The target is an SMI1/KNR4 family protein from Paenibacillus, or possibly one domain of it.

Target sequence: METFERFKFNSRLPFDPGLLKQEHGIDIDDQTLIGLSQYQECWTTDEYVYRILTTEEIREMLDFLQDLACHRGICPLLTDDQSNYIGLYTDGPLRDKVCYLDHEETDLSPGFRHMERFIAKSLQTPGTEWDRLERDYPVVSDRDEQHEHSVHDLKVIQEIDQRLLQEELDEDDMQQLNFSKLTIMPYAESEQICRYLTSDDMFIQEKAVILLRKRNYTAAARSLFEVAKNGMHNGRMAAVFALKQFRTEESKRLLKELKAVLPKPYFT

Starting minibinder sequence: MRDRYERGKYAYDSPDGQILRRTRELLRDPEARELLRATGVDLDNPRVREFLRRVGIDPDSEDFRDYRRRIRFIIWFALFAA

Folding the sequences together gives this model.
């Protein structure tokens, strides 16, 4: 019965999962295939932003991505027809998570725990682009944080940490692994994000600041003050903005001290 | 969802906005596009670095070091995406 239903749903897809497995070693789980088939049944050009790719389109994108080290392990499955893609991690510590391939952005951190989550949100609001879609990641509150999700994501982080110890990774792979680690960090572990505020990578520093701001993690106010004073340009700008958004007595005091020593562009 | 800070970082006078515009300018030059295709977008290639300088991207700067991944990615997508 399950095999019959899977075969029936797969026959409606614009791509052939069997060929992807045979030719590229890409193994897409049954829940993802069933979800994509249901999405395809509902999909229309006028109503939905994202179209499921054909086998040939997926092959072309895989060939295109293979020379981008941090994009290996991502299978693009949907597109807005404007050079942006919804990608599925099919390999590595992030497997089964869903990311967005923006043609002008390099951060491939996941936005959803599984393709079913993306599909559910897209069916509810089919005209909504990724930037405005309510997502599982980045984690910004404890309100929806389930214990099993936190346990799983901490295990993923441990696997990421093991790979970061390998000296074979280039800087781009290391940057992306750290972006993804920060993105999936459980809310209860917000203090671990503060350890990235001293990163020598401006974009990692900036992302850490943005995440602490979005979590309203006011315990970080002193650390953010240090980033505003001594950090790199984007981190400093983000840190000043974060302190403004905290609106605590301490953050207001720290902002007053910063106005005495920082150039005006940081405050506009 | 991107917020006001994240959307505003591409303002005209920001480093992110300037890098994006200059990378797009580089891609308008047919000779630069041909060289980038031929080298597989090798940003260490001396001729590529000369084109980068022509559009105001100093390949010896710390800014270039910070933006190297994004510059290469934008170019790669523009030249090779189907």
């Amino acid at each position: 019965m399950e095999t019959f239903e899977r075969f029936k749903f797969n026959s409606r897809l614009p791509f052939d999962p069997g060929l992807l497995k045979q030719e590229h070693g890409i193994d897409i789980d049954d829940q993802t295939l069933i979800g994509l088939s249901q999405y395809q049944e509902c999909w229309t050009t006028d109503e939905y932003v994202y179209r499921i790719l054909t086998t040939e389109e997926i092959r072309e994108m895989l060939d295109f991505l293979q020379d981008l080290a941090c994009h290996r392990g991502i299978c693009p499955l949907l597109t807005d027809d404007q050079s942006n893609y919804i990608g599925l991690y099919t390999d590595g510590p992030l497997r089964d998570k869903v990311c967005y391939l923006d043609h002008e952005e390099t951060d491939l951190s996941p936005g959803f725990r599984h393709m079913e989550r993306f599909i559910a949100k897209s069916l509810q609001t089919p005209g909504t682009e990724w930037d405005r879609l309510e997502r599982d990641y980045p984690v910004v509150s404890d309100r929806d944080e389930q214990h099993e999700h936190s346990v799983h994501d901490l295990k993923v982080i441990q696997e990421i940490d093991q790979r970061l110890l390998q000296e074979e990774l280039d800087e781009d792979d290391m940057q992306q692994l750290n972006f993804s680690k920060l993105t999936i960090m459980p809310y209860a572990e917000s203090e671990q994000i503060c350890r990235y505020l001293t990163s020598d990578d401006m974009f990692i520093q900036e992302k850490a600041v943005i995440l602490l701001r979005k979590r309203n993690y006011t315990a970080a106010a002193r650390s953010l003050f240090e980033v505003a004073k001594n950090g790199m340009h984007n981190g400093r700008m983000a840190a000043v903005f974060a302190l403004k958004q905290f609106r605590t007595e301490e953050s207001k005091r720290l902002l007053k001290e910063l106005k005495a020593v920082l150039p005006k562009p940081y405050f506009t | 969802m991107r917020d006001r800070y994240e959307r505003g970082k591409y303002a005209y006078d920001s480093p992110d906005g300037q890098i994006l515009r200059r990378t797009r300018e580089l891609l308008r030059d047919p000779e630069a596009r041909e060289l980038l295709r031929a080298t597989g977008v090798d940003l260490d290639n001396p001729r590529v670095r000369e084109f980068l300088r022509r559009v105001g991207i100093d390949p010896d700067s710390e800014d270039f070091r910070d933006y190297r991944r994004r510059i290469r990615f934008i170019i790669w997508f523009a030249l090779f995406a189907a």

The structures and binding outcomes described here are all computer predictions, not measurements.

## Design 1: R2S and D66H

In the starting binder, Arg2 sat in the N-terminal loop and formed a salt bridge with target Glu105, while Asp66 in helix 5 lay against target Met202. With R2S and D66H, predicted binding was improved, and this became the working design.

Ser2 made no lasting contact, His66 stayed against Met202, and binder Arg65 gained a hydrogen bond to the backbone of target Asp200. Histidine may suit a greasy methionine neighbor better than a carboxylate does, though the swaps were not tested separately.

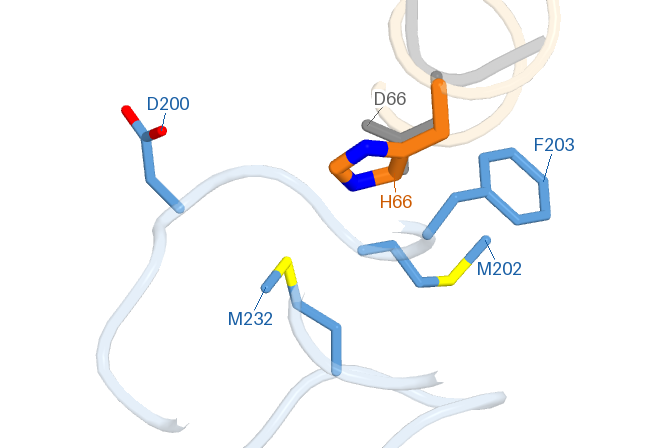
D66H near target Asp200, Met202, Phe203 and Met232, with the old side chain in gray, the new one in orange and target residues in blue. Here and below, any dashes link polar atoms that lie close in one sampled model; the text counts only contacts that most of the models share.

## Design 2: R69K, R70Q and F77Y

These swaps all fell in helix 5. Binder Arg69 had hydrogen-bonded to target Gln175, Gln176 and the Thr106 backbone, and had rested against Asp172. Binder Arg70 had paired with target Glu105, and binder Phe77 had nestled among target Phe64, Ser83, Tyr85 and His103. The design came out behind in the prediction and was set aside.

Lys69 kept only the Gln175 hydrogen bond, Gln70 lost the salt bridge, and Tyr77 no longer reached Ser83 or Tyr85. Any of these losses could have contributed.

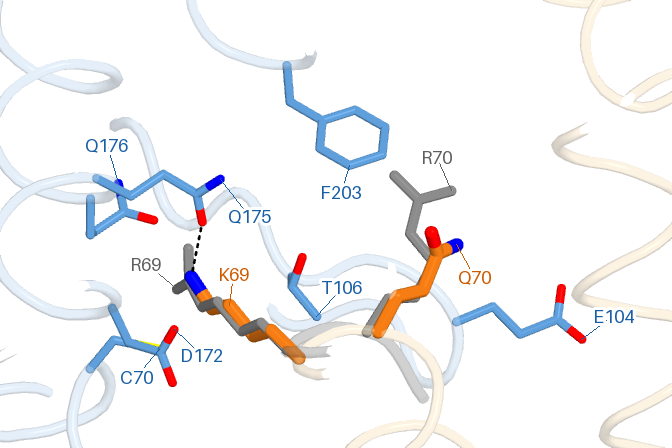
R69K and R70Q with target residues including Glu104, Thr106, Asp172, Gln175 and Gln176.

## Design 3: R69M

R69M alone replaced the binder arginine that linked target Thr106 to Gln175 and Gln176. It ranked lower than the working design and was dropped.

Met69 still touched target Asp172 but made none of the hydrogen bonds. Methionine offers a long, flexible chain without arginine's charged, hydrogen-donating tip, so that tip was probably what this polar site rewarded.

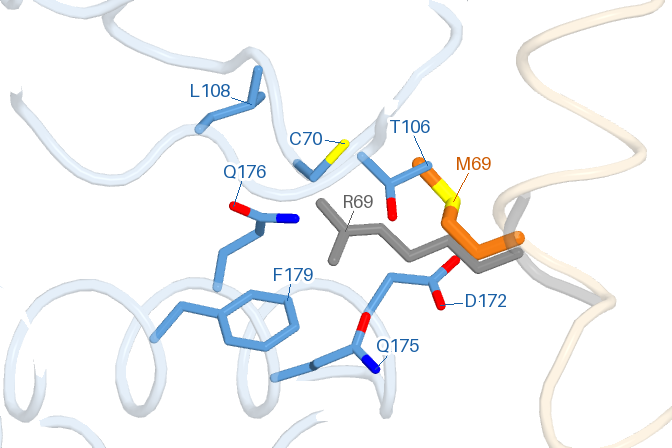
R69M among target residues including Thr106, Asp172, Gln175 and Gln176.

## Design 4: W76E

Binder Trp76, in helix 5, had lain across target Phe64, Asp67 and Leu68. The single swap W76E was computed to be favorable and joined the working design.

Glu76 still touched Phe64 and Leu68, and binder Phe77 and Phe80 both gained contact with target Met61. Removing the bulky indole may have let this end of the helix settle differently. No new salt bridge appeared, so the contacts gave no reason to credit glutamate's charge.

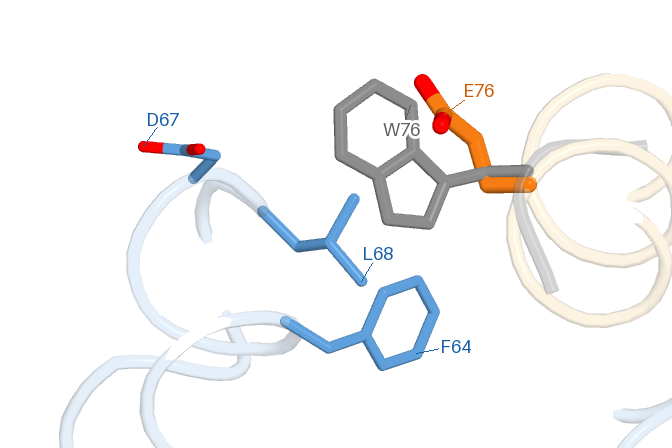
W76E beside target Phe64, Asp67 and Leu68.

## Design 5: Y67N, R69S and I74L

Along helix 5, binder Tyr67 had rested on target Met202 and Phe203, binder Arg69 had held its hydrogen-bond network, and binder Ile74 had touched target Glu104. After Y67N, R69S and I74L, predicted binding was greatly reduced, and the design was discarded.

The complex could not be modelled reliably, so there were no new contacts to interpret. Losing both an aromatic ring and the arginine's reach was a plausible cause.

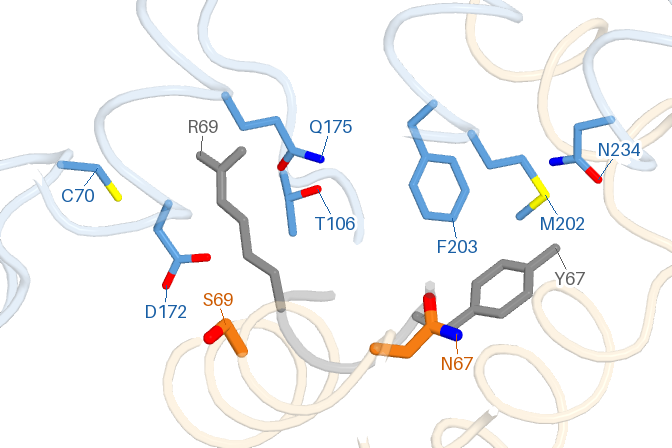
R69S and Y67N with target residues including Thr106, Asp172, Gln175, Met202 and Phe203.

## Design 6: G8A, F51L and Y67F

Binder Gly8 in helix 1 and Phe51 in helix 4 had no persistent target contacts, while binder Tyr67 lay on target Met202 and Phe203. G8A, F51L and Y67F together came out ahead in the prediction, and all were carried forward.

Ala8 now touched target Phe241, Phe67 kept the tyrosine's partners, and Leu51 stayed out of the interface. Binder His66 also reached target Phe203, and binder Arg70 hydrogen-bonded to the target's Glu104 backbone. Alanine generally stabilizes helices relative to glycine, and phenylalanine suits a nonpolar patch, but no swap could be credited individually.

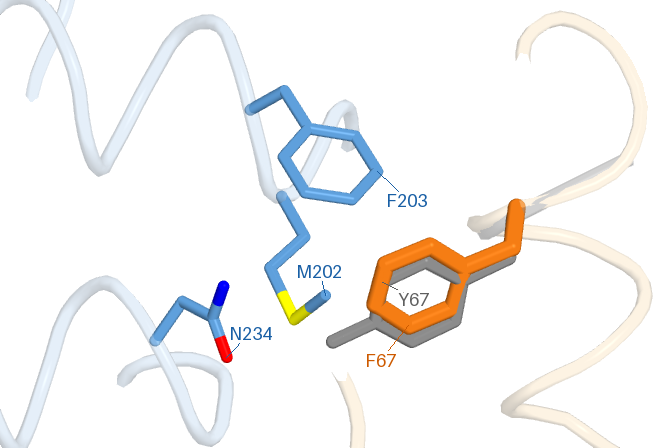
Y67F beside target Met202, Phe203 and Asn234.

## Design 7: R4H and D16F

Binder Arg4 in helix 1 had sat near the like-charged target Arg247, and binder Asp16 in helix 2 had hydrogen-bonded to target Asn234. Combining R4H with D16F ranked far lower, leaving the working design as it was.

His4 only grazed target Phe241, Phe16 found no stable partner, and binder Ala8 lost its contact with Phe241. Any relief of charge repulsion was apparently outweighed, perhaps by putting a large nonpolar ring at a polar site.

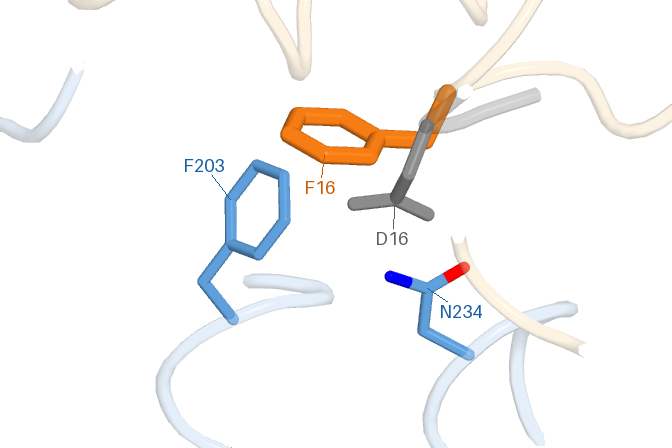
D16F near target Phe203 and Asn234.

## Design 8: E6R, F67L and R69K

Binder Glu6 in helix 1 had just brushed target Ile210. Binder Phe67 had covered target Met202 and Phe203, and binder Arg69 had bonded to target Thr106, Gln175 and Gln176. E6R, F67L and R69K were together computed to be strongly unfavorable and were not kept.

The binder shifted, and its Tyr5 lost target Glu206 and Ile210. Arg6 had no consistent partner, and Leu67 retained only Phe203. Lys69 formed a salt bridge with target Asp172 but lost the arginine's hydrogen bonds, hinting that positive charge alone was not enough.

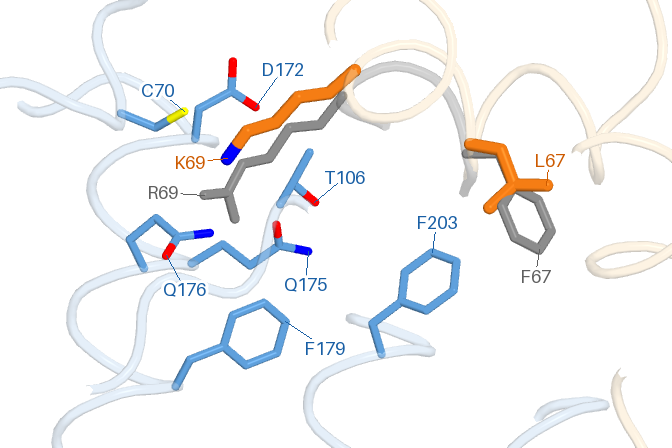
R69K and F67L with target residues including Thr106, Asp172, Gln175, Gln176 and Phe203.

## Design 9: Y5S, K9H and D16T

In helix 1, binder Tyr5 had nestled among target Ile210, Met237, Ala238 and Phe241, hydrogen-bonding to Glu206 and the Asn234 backbone. Binder Lys9 had formed a salt bridge with Glu206, and binder Asp16 had bonded to Asn234. With Y5S, K9H and D16T, the design fell far behind in the prediction and was abandoned.

In a shifted pose, Ser5 held nothing steadily, while His9 and Thr16 only skimmed the target. Emptying the tyrosine's pocket and giving up Glu206 probably left helix 1 poorly anchored.

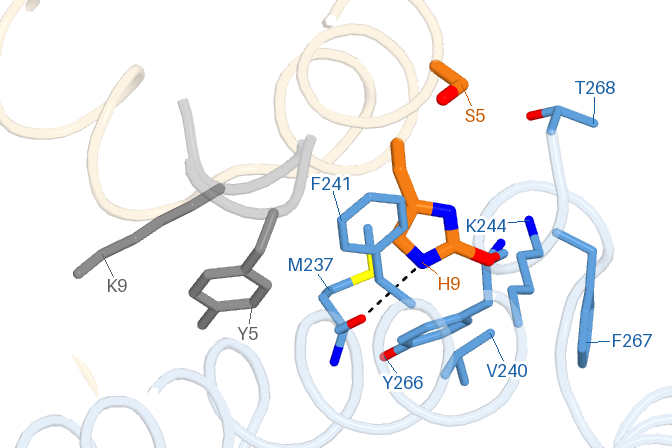
Y5S and K9H near target residues including Met237, Val240 and Phe241, with the old binder laid onto the new pose.

## Design 10: R69D and F80M

Binder Arg69 had sat against target Asp172 within its hydrogen-bond network, and binder Phe80, late in helix 5, had touched target Glu60, Met61 and Phe64. R69D with F80M sharply reduced predicted binding, so neither was retained.

No dependable pose emerged. A short acid would be expected to miss the arginine's partners and repel Asp172, although F80M may also have contributed.

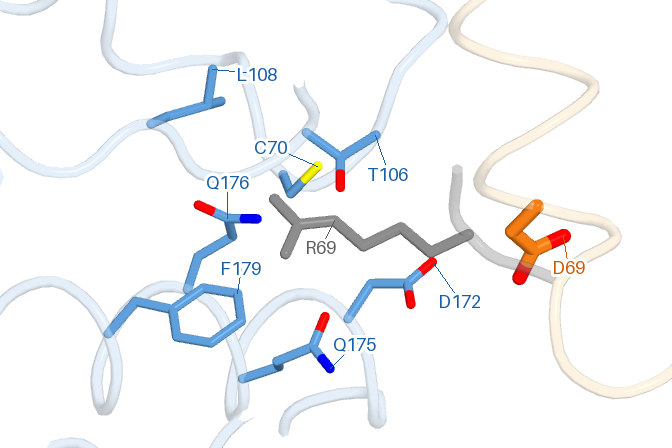
R69D with target residues including Thr106, Asp172, Gln175 and Gln176.

## Design 11: R4A, D16T and F77I

Binder Arg4 had been close to target Arg247, and binder Asp16 had bonded to target Asn234. Binder Phe77 had fitted among target Met61, Phe64, Ser83, Tyr85 and His103. The design carrying R4A, D16T and F77I ranked much lower and was passed over.

Ala4 touched target Phe241 and Thr16 kept the Asn234 hydrogen bond, but Ile77 reached only Phe64 and His103. A shorter, branched side chain probably filled this site less well than a flat ring, though its effect was not isolated.

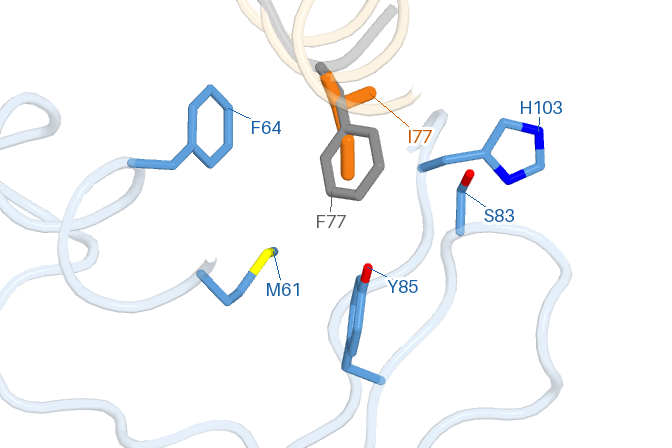
F77I among target Met61, Phe64, Ser83, Tyr85 and His103.

## Design 12: P15H, D16S and H66R

In helix 2, binder Pro15 had rested on target His233, with binder Asp16 bonded to target Asn234. Binder His66 had touched target Met202 and Phe203. The prediction put P15H, D16S and H66R far behind the working design, which stayed in place.

His15 and Ser16 kept their predecessors' partners, while Arg66 traded Phe203 for target Met232. A few contacts elsewhere disappeared, including binder Arg69's bond to target Gln176, but these modest changes did not explain so large a drop.

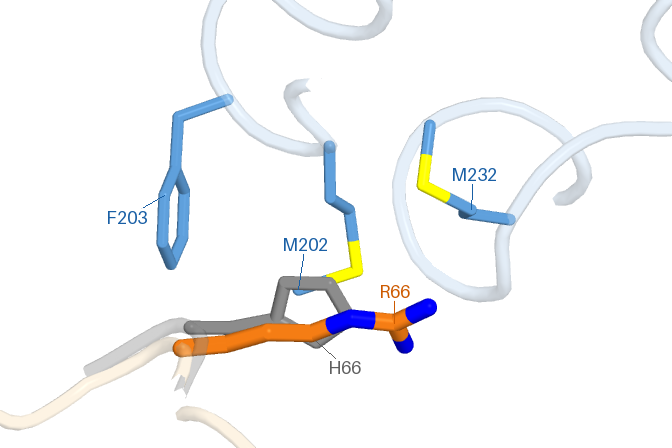
H66R beside target Met202, Phe203 and Met232.

## Design 13: K9M

K9M replaced only the binder lysine that lay against target Glu206 and paired with its charge. Predicted binding was reduced, and Lys9 was kept.

Met9 instead touched target Phe241 in a shifted pose. Binder Tyr5 lost Glu206 too, and binder Asp3 lost its salt bridge with target Arg213. The lysine's charge pair therefore seemed to help hold helix 1 in position.

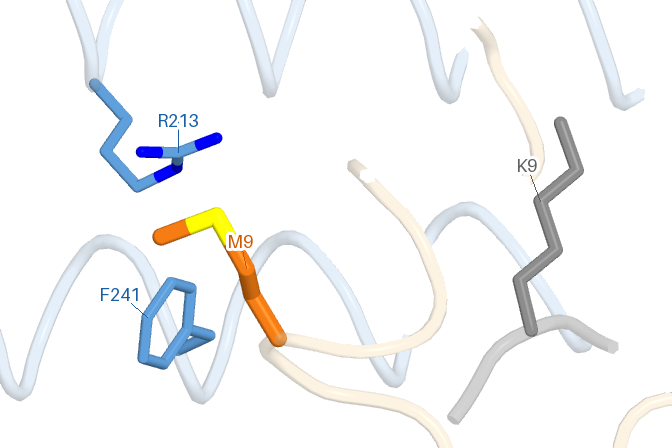
K9M near target Arg213 and Phe241, with the old binder laid onto the new pose.

## Design 14: Y5F, R24K and F77Y

Binder Tyr5 had combined nonpolar packing with hydrogen bonds to target Glu206 and Asn234. Binder Arg24 in helix 2 had paired with target Glu104, and binder Phe77 had occupied the site between target Met61 and His103. The conservative swaps Y5F, R24K and F77Y were computed to be unfavorable as a set and were left out.

Phe5 kept its nonpolar neighbors but lost the hydrogen bonds. Lys24 preserved the salt bridge, and Tyr77 lost Met61. The missing hydroxyl at position 5 was a likely cost, but the added one at 77 may also have mattered.

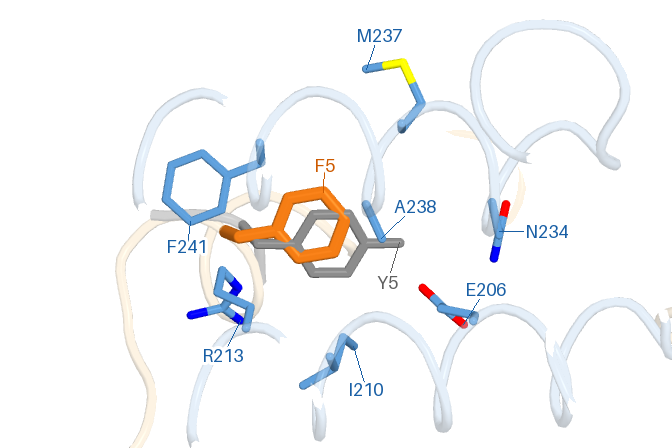
Y5F among target residues including Glu206, Ile210, Asn234, Met237, Ala238 and Phe241.

## Design 15: Y5M

Y5M alone replaced the binder tyrosine seated among target Glu206, Ile210, Met237, Ala238 and Phe241. This design ranked lower and was not adopted.

The binder moved, leaving Met5 outside that pocket in faint contact with target Asp131. Binder Ala8 and Lys9 lost packing contacts as well. A flexible nonpolar chain apparently could not substitute for a ring with a hydrogen-bonding tip.

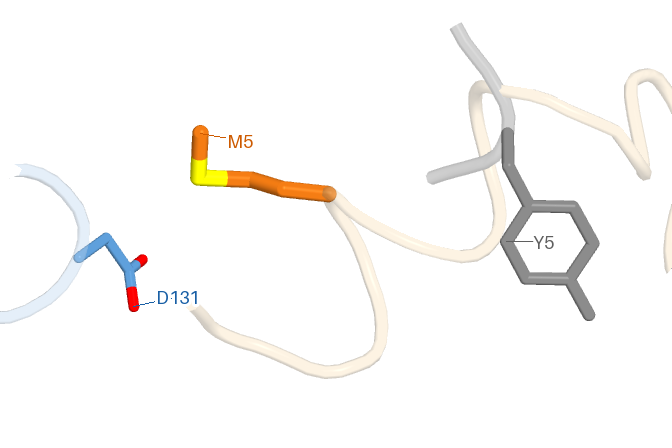
Y5M near target Asp131, with the old binder laid onto the new pose.

## The final design

Design 6 was the best overall, carrying R2S, G8A, F51L, D66H, Y67F and W76E. It ranked far higher than the start in predicted binding, with a confidently modelled interface.

Final sequence: MSDRYERAKYAYDSPDGQILRRTRELLRDPEARELLRATGVDLDNPRVRELLRRVGIDPDSEDFRHFRRRIRFIIEFALFAA

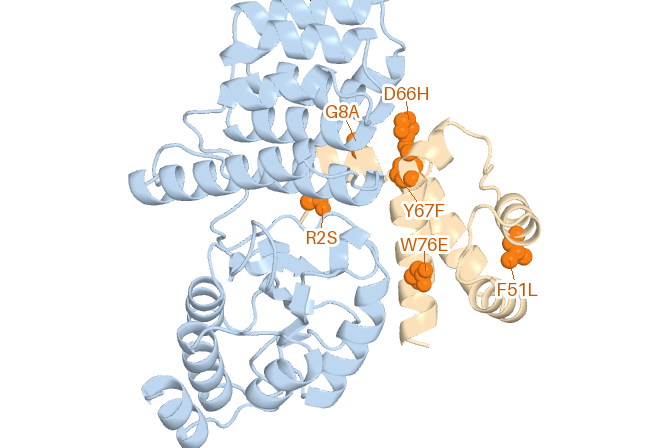
The whole final complex, with the target in pale blue, the binder in pale orange and side chains that differ from the start as orange spheres.

## What the predictions favor

In binder helix 1, the predictions favor tyrosine at position 5, packing against target Ile210, Met237, Ala238 and Phe241 while hydrogen-bonding to Glu206 and Asn234. They also favor lysine at 9, paired with Glu206. In helix 5, they favor arginine at 69, reaching target Thr106, Gln175 and Gln176. Methionine alone at any of these positions reduced predicted binding. At 76, glutamate was preferred to the bulkier tryptophan.

Other preferences rest on combined swaps and are less certain. They include alanine at binder position 8 against target Phe241, aspartate at 16 beside Asn234, histidine at 66 and phenylalanine at 67 over Met202 and Phe203, arginine at 70 opposite Glu105, and phenylalanine at 77 and 80 near Met61 and Phe64. Binder Phe73 sat against target Leu68, His71 and the Leu101–Thr106 stretch, but was never varied.

The predictions argue against shrinking the aromatic side chains at binder positions 5, 67 and 77, removing the charge at 9, or placing a short or acidic residue at 69. Where a side chain both packs and makes polar bonds, they favor preserving both roles.